Client: The target is the photosystem II assembly factor lipoprotein Psb27 from Thermosynechococcus vestitus.

Target sequence: CANVPTGLTGNFREDTLALISSLREAIALPENDPNKKAAQAEARKKLNDFFALYRRDDSLRSLSSFMTMQTALNSLAGHYSSYPNRPLPEKLKARLEQEFKQVELALDREAKS

Starting nanobody, numbered sequentially along the chain: QVQLVESGGGMVQPGGSLRLSCAASGFSSYYGVMSWVRRAPGKGPEWVSVISYHGHYISYADSVEGRFTISRDNAKNTLYLQMNSLKPEDTALYYCARLRHRLGSKYERYWGQGTQVTVSS

Co-folded model of the target and the binder:
């Protein structure tokens, strides 16, 4: 097994849920909240750690949860690559929340199968 | 039940030190940002410090920078504030605080009962 980065457990379900939680916090805080930058820094670190641990894990390639999560994370990364100092548009926030809900549902189905 | 319990306050002379603790329990997730806020008698809340989950982002109010150190022990879900070189103006009720994510755009802040720090000669 590869080294598990600090802040991740190595359990795909738990780490995905933890990352979603951190992203929701970072996205929802107002720009002038003194906690905003700390929340963004935590979400960015956890996102990077998540990719480092799971992106090359072939056992995850067919999971609907993983595919949907990759879509959400790529959209977020694309925004910051194009607009690094701008807040997320409301449409993108809404889409991310829908995708996060889909990931959560897929994780639940995968735990049963 | 969600709880934040602060401890470690007390009376000290100017120049003294105290270490505050905040134990978190009952949350569905502990991966969030944590912060210290203080409330002096007759005044509104003043943000003191914030720390990200992994500790790679830390920030302090100008009034305490260089004297206070925030840290956290994620294995124990505990937040700390080491306060050195205390001054009478640091006298306040100190709270640890955390956001709870809610559906939609709404957020709630949680904080505990607070722990009293009194600095007097």
């Amino acid at each position: 097994c590869a080294n598990v980065p600090t802040g991740l457990t190595g359990n795909f379900r738990e780490d995905t849920l933890a990352l979603i939680s951190s992203l929701r916090e970072a996205i929802a805080l107002p720009e002038n909240d003194p906690n905003k930058k700390a929340a963004q820094a935590e979400a960015r670190k956890k996102l990077n750690d998540f990719f480092a641990l799971y992106r090359r894990d072939d056992s995850l390639r067919s999971l609907s949860s993983f595919m949907t999560m990759q879509t959400a994370l790529n959209s977020l990364a694309g925004h910051y690559s194009s607009y690094p100092n701008r807040p997320l548009p409301e449409k993108l926030k809404a889409r991310l929340e829908q995708e996060f809900k889909q990931v959560e549902l897929a994780l639940d189905r995968e735990a049963k199968s | 039940q969600v709880q934040l319990v602060e401890s470690g306050g007390g009376m000290v002379q100017p120049g003294g030190s105290l270490r505050l603790s905040c134990a978190a329990s009952g949350f569905s997730s502990y991966y969030g940002v944590m912060s210290w806020v203080r409330r002096a008698p007759g005044k509104g809340p003043e943000w003191v410090s914030v720390i990200s989950y992994h500790g790679h982002y830390i920030s302090y109010a100008d009034s305490v920078e260089g004297r206070f150190t925030i840290s956290r022990d994620n294995a124990k879900n505990t937040l700390y504030l080491q306060m050195n070189s205390l001054k009478p103006e640091d006298t306040a009720l100190y709270y640890c605080a955390r956001l709870r994510h809610r559906l939609g755009s709404k957020y709630e802040r949680y904080w505990g009962q607070g722990t009293q720090v009194t600095v007097s000669s």

Consultant: Every structure and outcome here comes from comparing computed predictions, not from measurement.

Client: Suppose Y31I, H54R, Y57E and Y107M go into the binder. What happens to binding?

Consultant: It is predicted to weaken greatly. In the starting binder, His54 in CDR2 hydrogen-bonds to the target's Glu42 and Thr6 backbone. The three tyrosines rest against the target: Tyr31 on Ala18, Tyr57 on Lys37, Ala38 and Ala41, and Tyr107 on Ala28 and Leu29. The mutant has no reliable placement, perhaps because so many contacts are disturbed together. The starting design remains the current lead.

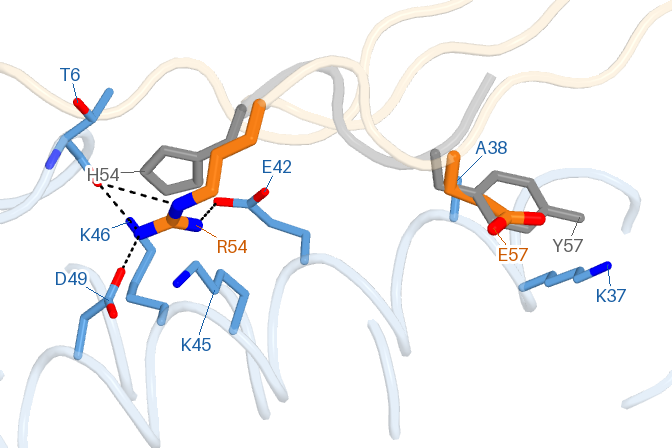
H54R and Y57E with target residues including Thr6, Lys37 and Glu42; old side chains are gray, new ones orange and target residues blue. Throughout, dashed lines are the polar contacts of just the one model drawn; some don't hold up in repeat predictions, and the text doesn't count them.

Client: Do H56S and Y107P reduce the binder's hold?

Consultant: Yes, the predicted hold is reduced. The binder's His56 hydrogen-bonds to the backbone of target Ala41 and lies against Lys45. Serine may be too short to do the same, while proline removes the ring of binder Tyr107 and constrains CDR3. The mutant's position is uncertain, so both reasons are inferences.

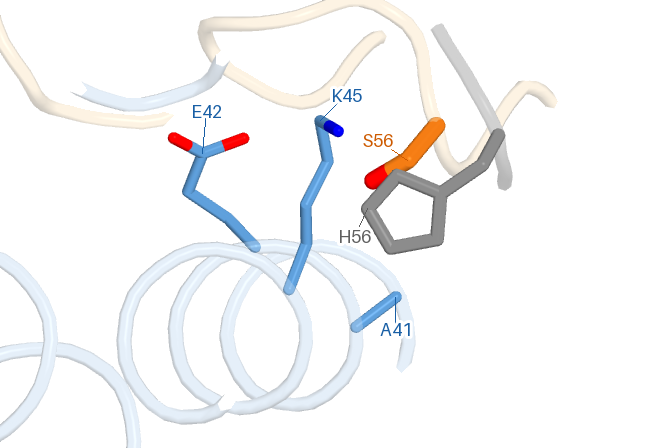
H56S with target Ala41, Glu42 and Lys45.

Client: Will the target be bound less tightly after S29T and H101Q?

Consultant: No, about equally tightly in the model. Binder position 29 only grazes target Ser21 with either side chain. Gln101 makes less contact with target Arg24 than histidine does, but the binder's Tyr107 picks up Arg24 while leaving Leu29, and its Ser105 reaches target Glu97. These shifts may cancel, and neither mutation is kept.

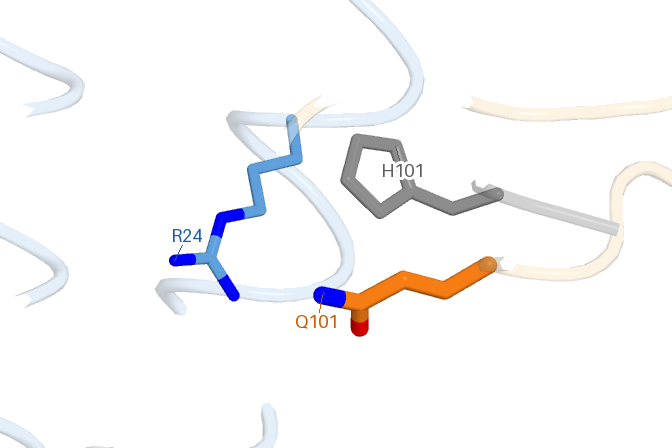
H101Q with target Arg24.

Client: Say whether Y31L, G32E, Y53N and H54Q together hurt or help.

Consultant: They hurt predicted binding badly, leaving no dependable pose. The binder's Tyr53 and His54 both pack against target Glu42 and hydrogen-bond to it, so replacing both may unsettle that patch. G32E also puts an acid where glycine brushes target Glu25, which could cause repulsion or crowding.

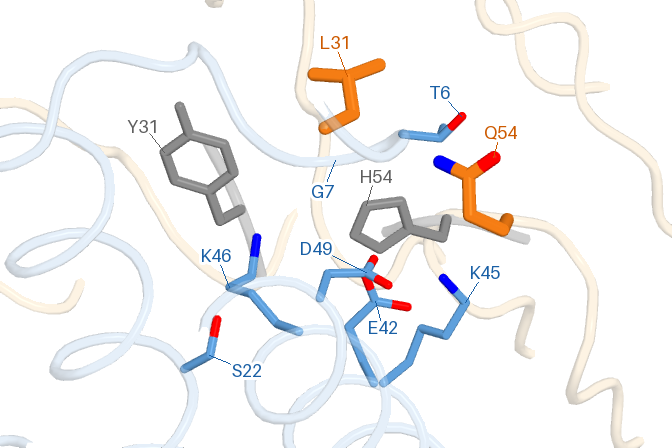
H54Q and Y31L with target residues including Thr6, Ser22 and Glu42.

Client: How would you describe the impact of S35T, S52R, L99R and R109L?

Consultant: Strongly negative, the prediction says. In the current lead, Ser35 skims target Asn35, Ser52 sits against target Ala38, Leu99 meets target Leu29, and Arg109 forms a salt bridge with target Asp33. The mutant cannot be placed with confidence. Plausibly, long charged arginines fit those nonpolar contacts poorly, and leucine cannot supply the salt bridge.

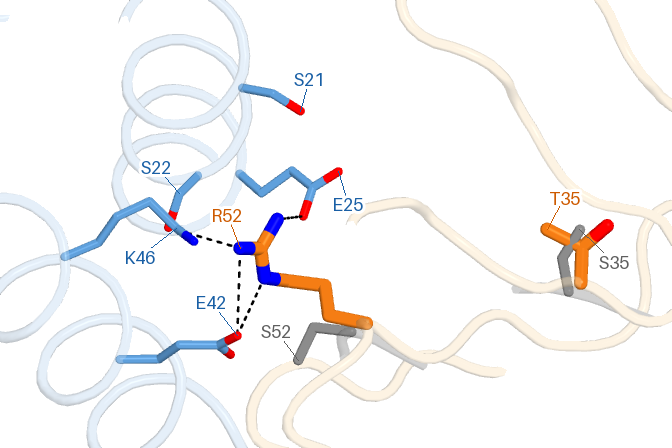
S52R and S35T with target residues including Glu25 and Glu42, the old binder overlaid on the new pose.

Client: After L103Y and S105F, how well does it bind?

Consultant: Better than before, by prediction, and this mutant becomes the current lead. Neither original CDR3 residue has a lasting target contact. Now Tyr103 lies against the target's Glu97 and Lys101, and Phe105 nestles among the target's helical residues Arg24, Ile27, Ala28, Lys93, Leu96, Glu97 and Phe100. An aromatic ring can cover both hydrophobic residues and the carbon stems of charged ones. That probably outweighs binder His54 losing its packing on target Thr6.

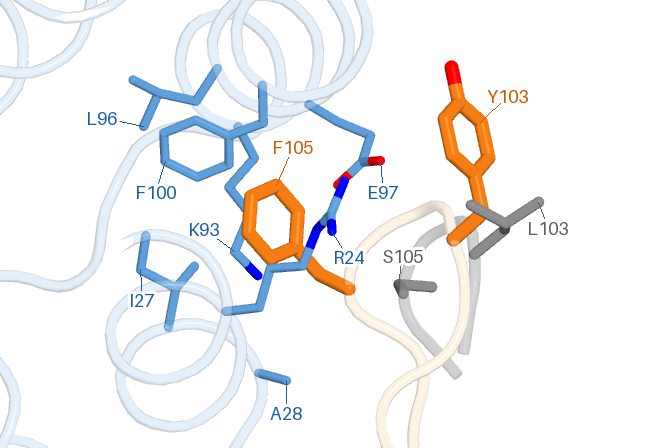
S105F and L103Y with target residues including Ile27, Glu97 and Phe100, the old binder overlaid on the new pose.

Client: Suppose G32Y, Y53K and H54T are introduced. What happens?

Consultant: Binding is expected to weaken sharply, and no trustworthy pose emerges. The binder's Tyr53 and His54, which grip target Glu42, are again replaced together, while a bulky ring replaces glycine beside target Glu25. Either lost packing or crowding could be responsible.

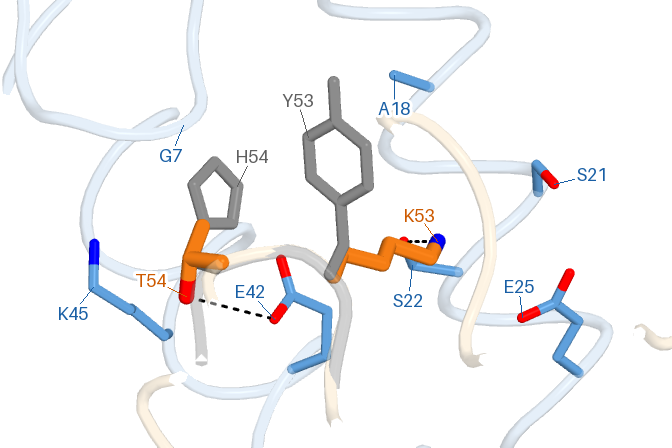
H54T and Y53K with target residues including Gly7, Glu25 and Glu42.

Client: Do H101S and F105L loosen the hold?

Consultant: Yes, the modelled hold is looser. The binder's Leu105 still reaches the target's Arg24, Ile27, Lys93 and Glu97, but misses Ala28, Leu96 and Phe100, suggesting it fills the site less well than phenylalanine. Binder position 101 trades packing on target Arg24 for a hydrogen bond to Ser21. Target Glu25 gains a salt bridge with binder Arg98 but loses contact with binder Val33 and Leu99.

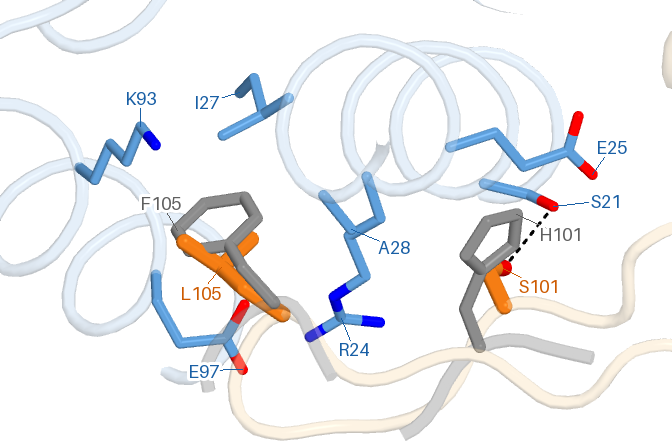
F105L and H101S with target residues including Ser21, Arg24 and Ile27.

Client: Will the target be held less tightly after G32K, Y103K and G104F?

Consultant: Yes, less tightly, as computed. The binder's Lys32 gains a salt bridge with target Glu25, and its Phe104 takes over target Glu97 and Lys101, which position 103 abandons. However, binder Val33 loses its backbone hydrogen bond and packing with Glu25, and binder Tyr31 moves from target Ala18 to Thr6. The new contacts seem not to repay this CDR1 rearrangement.

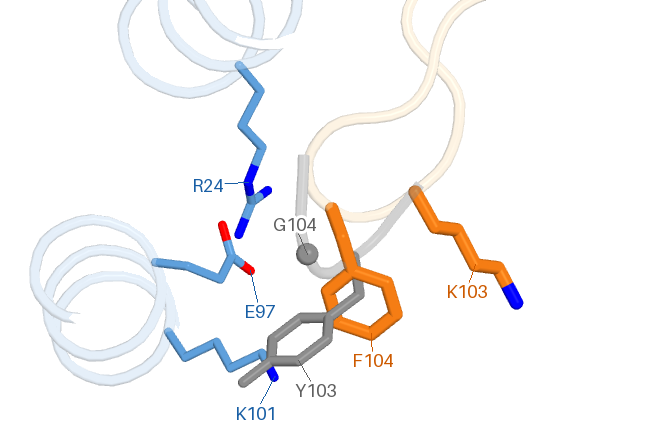
G104F and Y103K with target Arg24, Glu97 and Lys101.

Client: Say whether S52R with Y103E hurts or helps.

Consultant: It hurts predicted binding severely, with no convincing placement. The binder's Ser52 lightly touches target Ala38 and Glu42, where arginine may be too large. Y103E swaps a packed ring for a negative charge near target Glu97. Both mutants containing S52R fare very poorly, though neither isolates it.

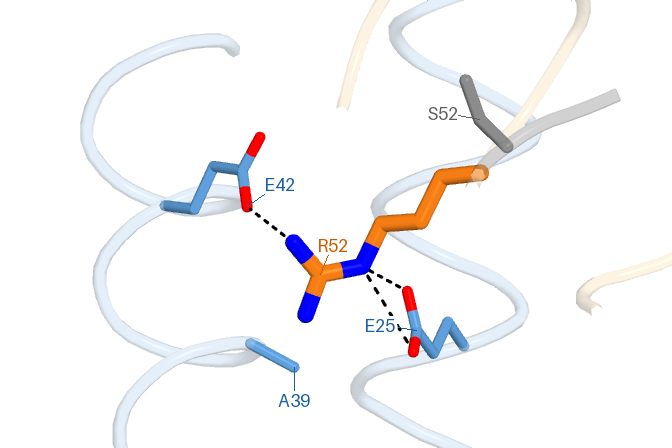
S52R with target Glu25, Ala39 and Glu42, the old binder overlaid on the new pose.

Client: How would you describe the impact of Y31L and Y103H?

Consultant: Negligible, going by the prediction, so the current lead stands. The binder's Leu31 lets go of target Ala18, but its neighbour Tyr30 steps in and also hydrogen-bonds to target Ser22. Binder His103 keeps target Lys101 while losing Glu97. Tyr30 may offset these losses, along with those of binder Val33 on target Glu25 and binder Phe105 on target Phe100.

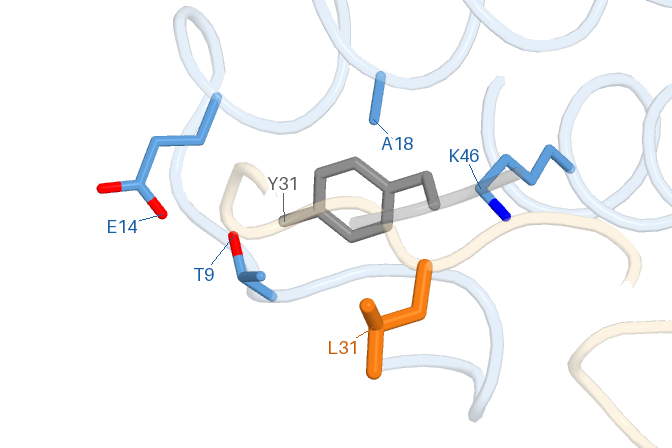
Y31L with target Thr9, Glu14, Ala18 and Lys46.

Client: After F105E and R109N, how well does it bind?

Consultant: Less well than before, in the model. Neither new residue keeps a stable target contact, so the binder gives up both the aromatic packing around target Ile27 and Phe100 and the salt bridge to target Asp33. Glutamate is costly to bury in a nonpolar site, but the two mutations' shares cannot be separated.

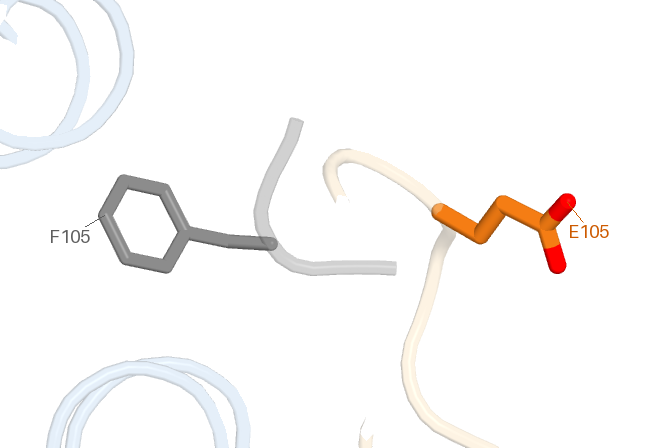
F105E, with the old binder overlaid on the new pose.

Client: Suppose S52N, R100E and H101A go in. What happens?

Consultant: Predicted binding improves, making this the current lead. Where serine makes only glancing contact, the binder's Asn52 packs against target Ala38 and Glu42 and hydrogen-bonds to Glu42, although binder Val50 leaves Ala38. A modest amide may offer reach without arginine's bulk. Binder Ala101 keeps target Arg24 and adds Glu25, while position 100 has no consistent contact before or after. The gain belongs to the three mutations jointly.

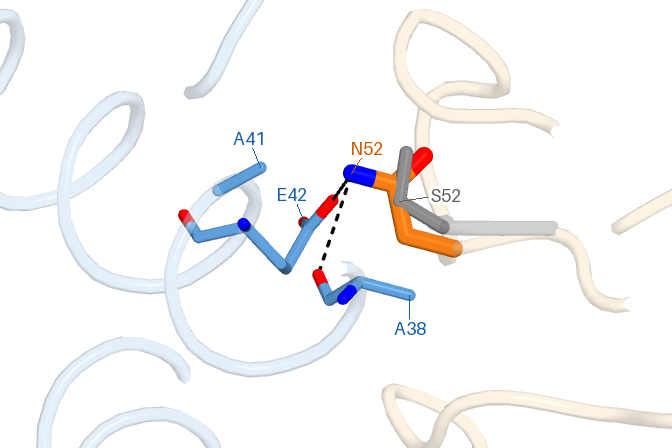
S52N with target Ala38, Ala41 and Glu42.

Client: Do H54I, R102G, E108K and R109Y reduce the hold?

Consultant: No, the predicted hold becomes firmer, and all four are kept. The binder's Ile54 lacks histidine's side-chain hydrogen bonds, but retains the backbone bond to target Glu42 and packs against Thr6, Gly7, Glu42 and Lys45. Binder Tyr109 replaces the salt bridge with hydrogen bonds and packing to target Asp33 and Asn35. Binder Gly102 just brushes target Arg24, and position 108 still has no steady contact. A better fit at 54 and 109 may outweigh the packing lost by binder Val33 on target Glu25 and binder Tyr53 on target Glu42.

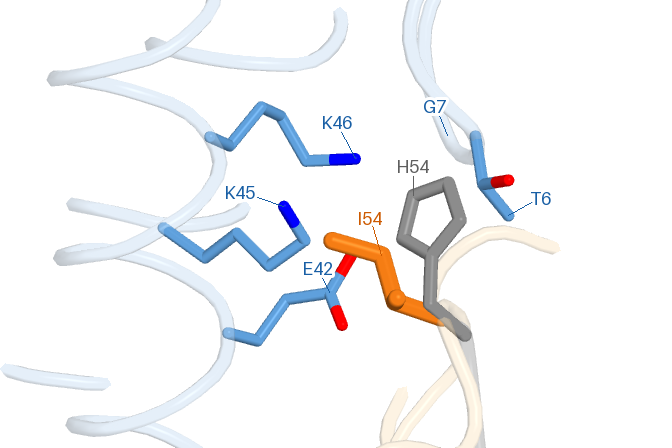
H54I with target Thr6, Gly7, Glu42, Lys45 and Lys46.

Client: Which design is best overall?

Consultant: The current lead, which is predicted to bind far better than the start. It carries S52N, H54I, R100E, H101A, R102G, L103Y, S105F, E108K and R109Y.

Final sequence: QVQLVESGGGMVQPGGSLRLSCAASGFSSYYGVMSWVRRAPGKGPEWVSVINYIGHYISYADSVEGRFTISRDNAKNTLYLQMNSLKPEDTALYYCARLEAGYGFKYKYYWGQGTQVTVSS

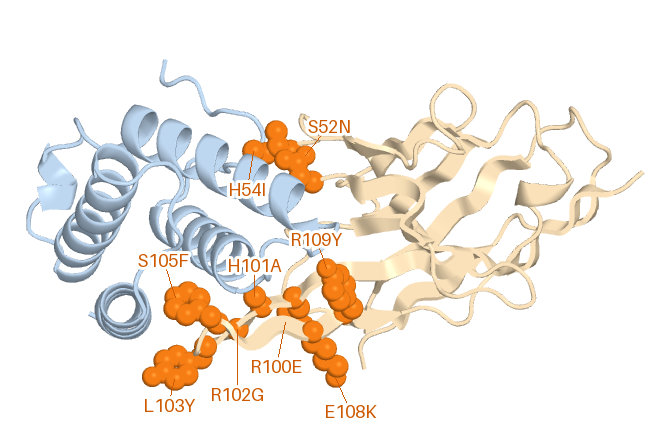
The final complex, with the target pale blue, the binder pale orange and side chains that differ from the start as orange spheres.

Client: What does this target want from a binder?

Consultant: In CDR3, the predictions favor aromatic rings: Phe105 in the site around target Ile27 and Phe100, tyrosine or perhaps histidine at 103 against target Lys101, Tyr107 on target Ala28 and Leu29, and Tyr109 hydrogen-bonding to target Asp33 and Asn35. Alanine suffices at 101.

In CDR2, they favor surrounding target Glu42 with a compact hydrogen-bond donor at 52 and backbone bonds from 53 and 54, where a nonpolar side chain at 54 can serve. The binder's His56 and Tyr57, with Val33 from CDR1, cover the target helix from Lys37 to Lys45.

They disfavor arginine at binder position 52, large residues at 32, charges at 103, leucine or glutamate in place of Phe105, and replacing Tyr53 and His54 together. Each of these appears only alongside other mutations, so treat them as inferred cautions.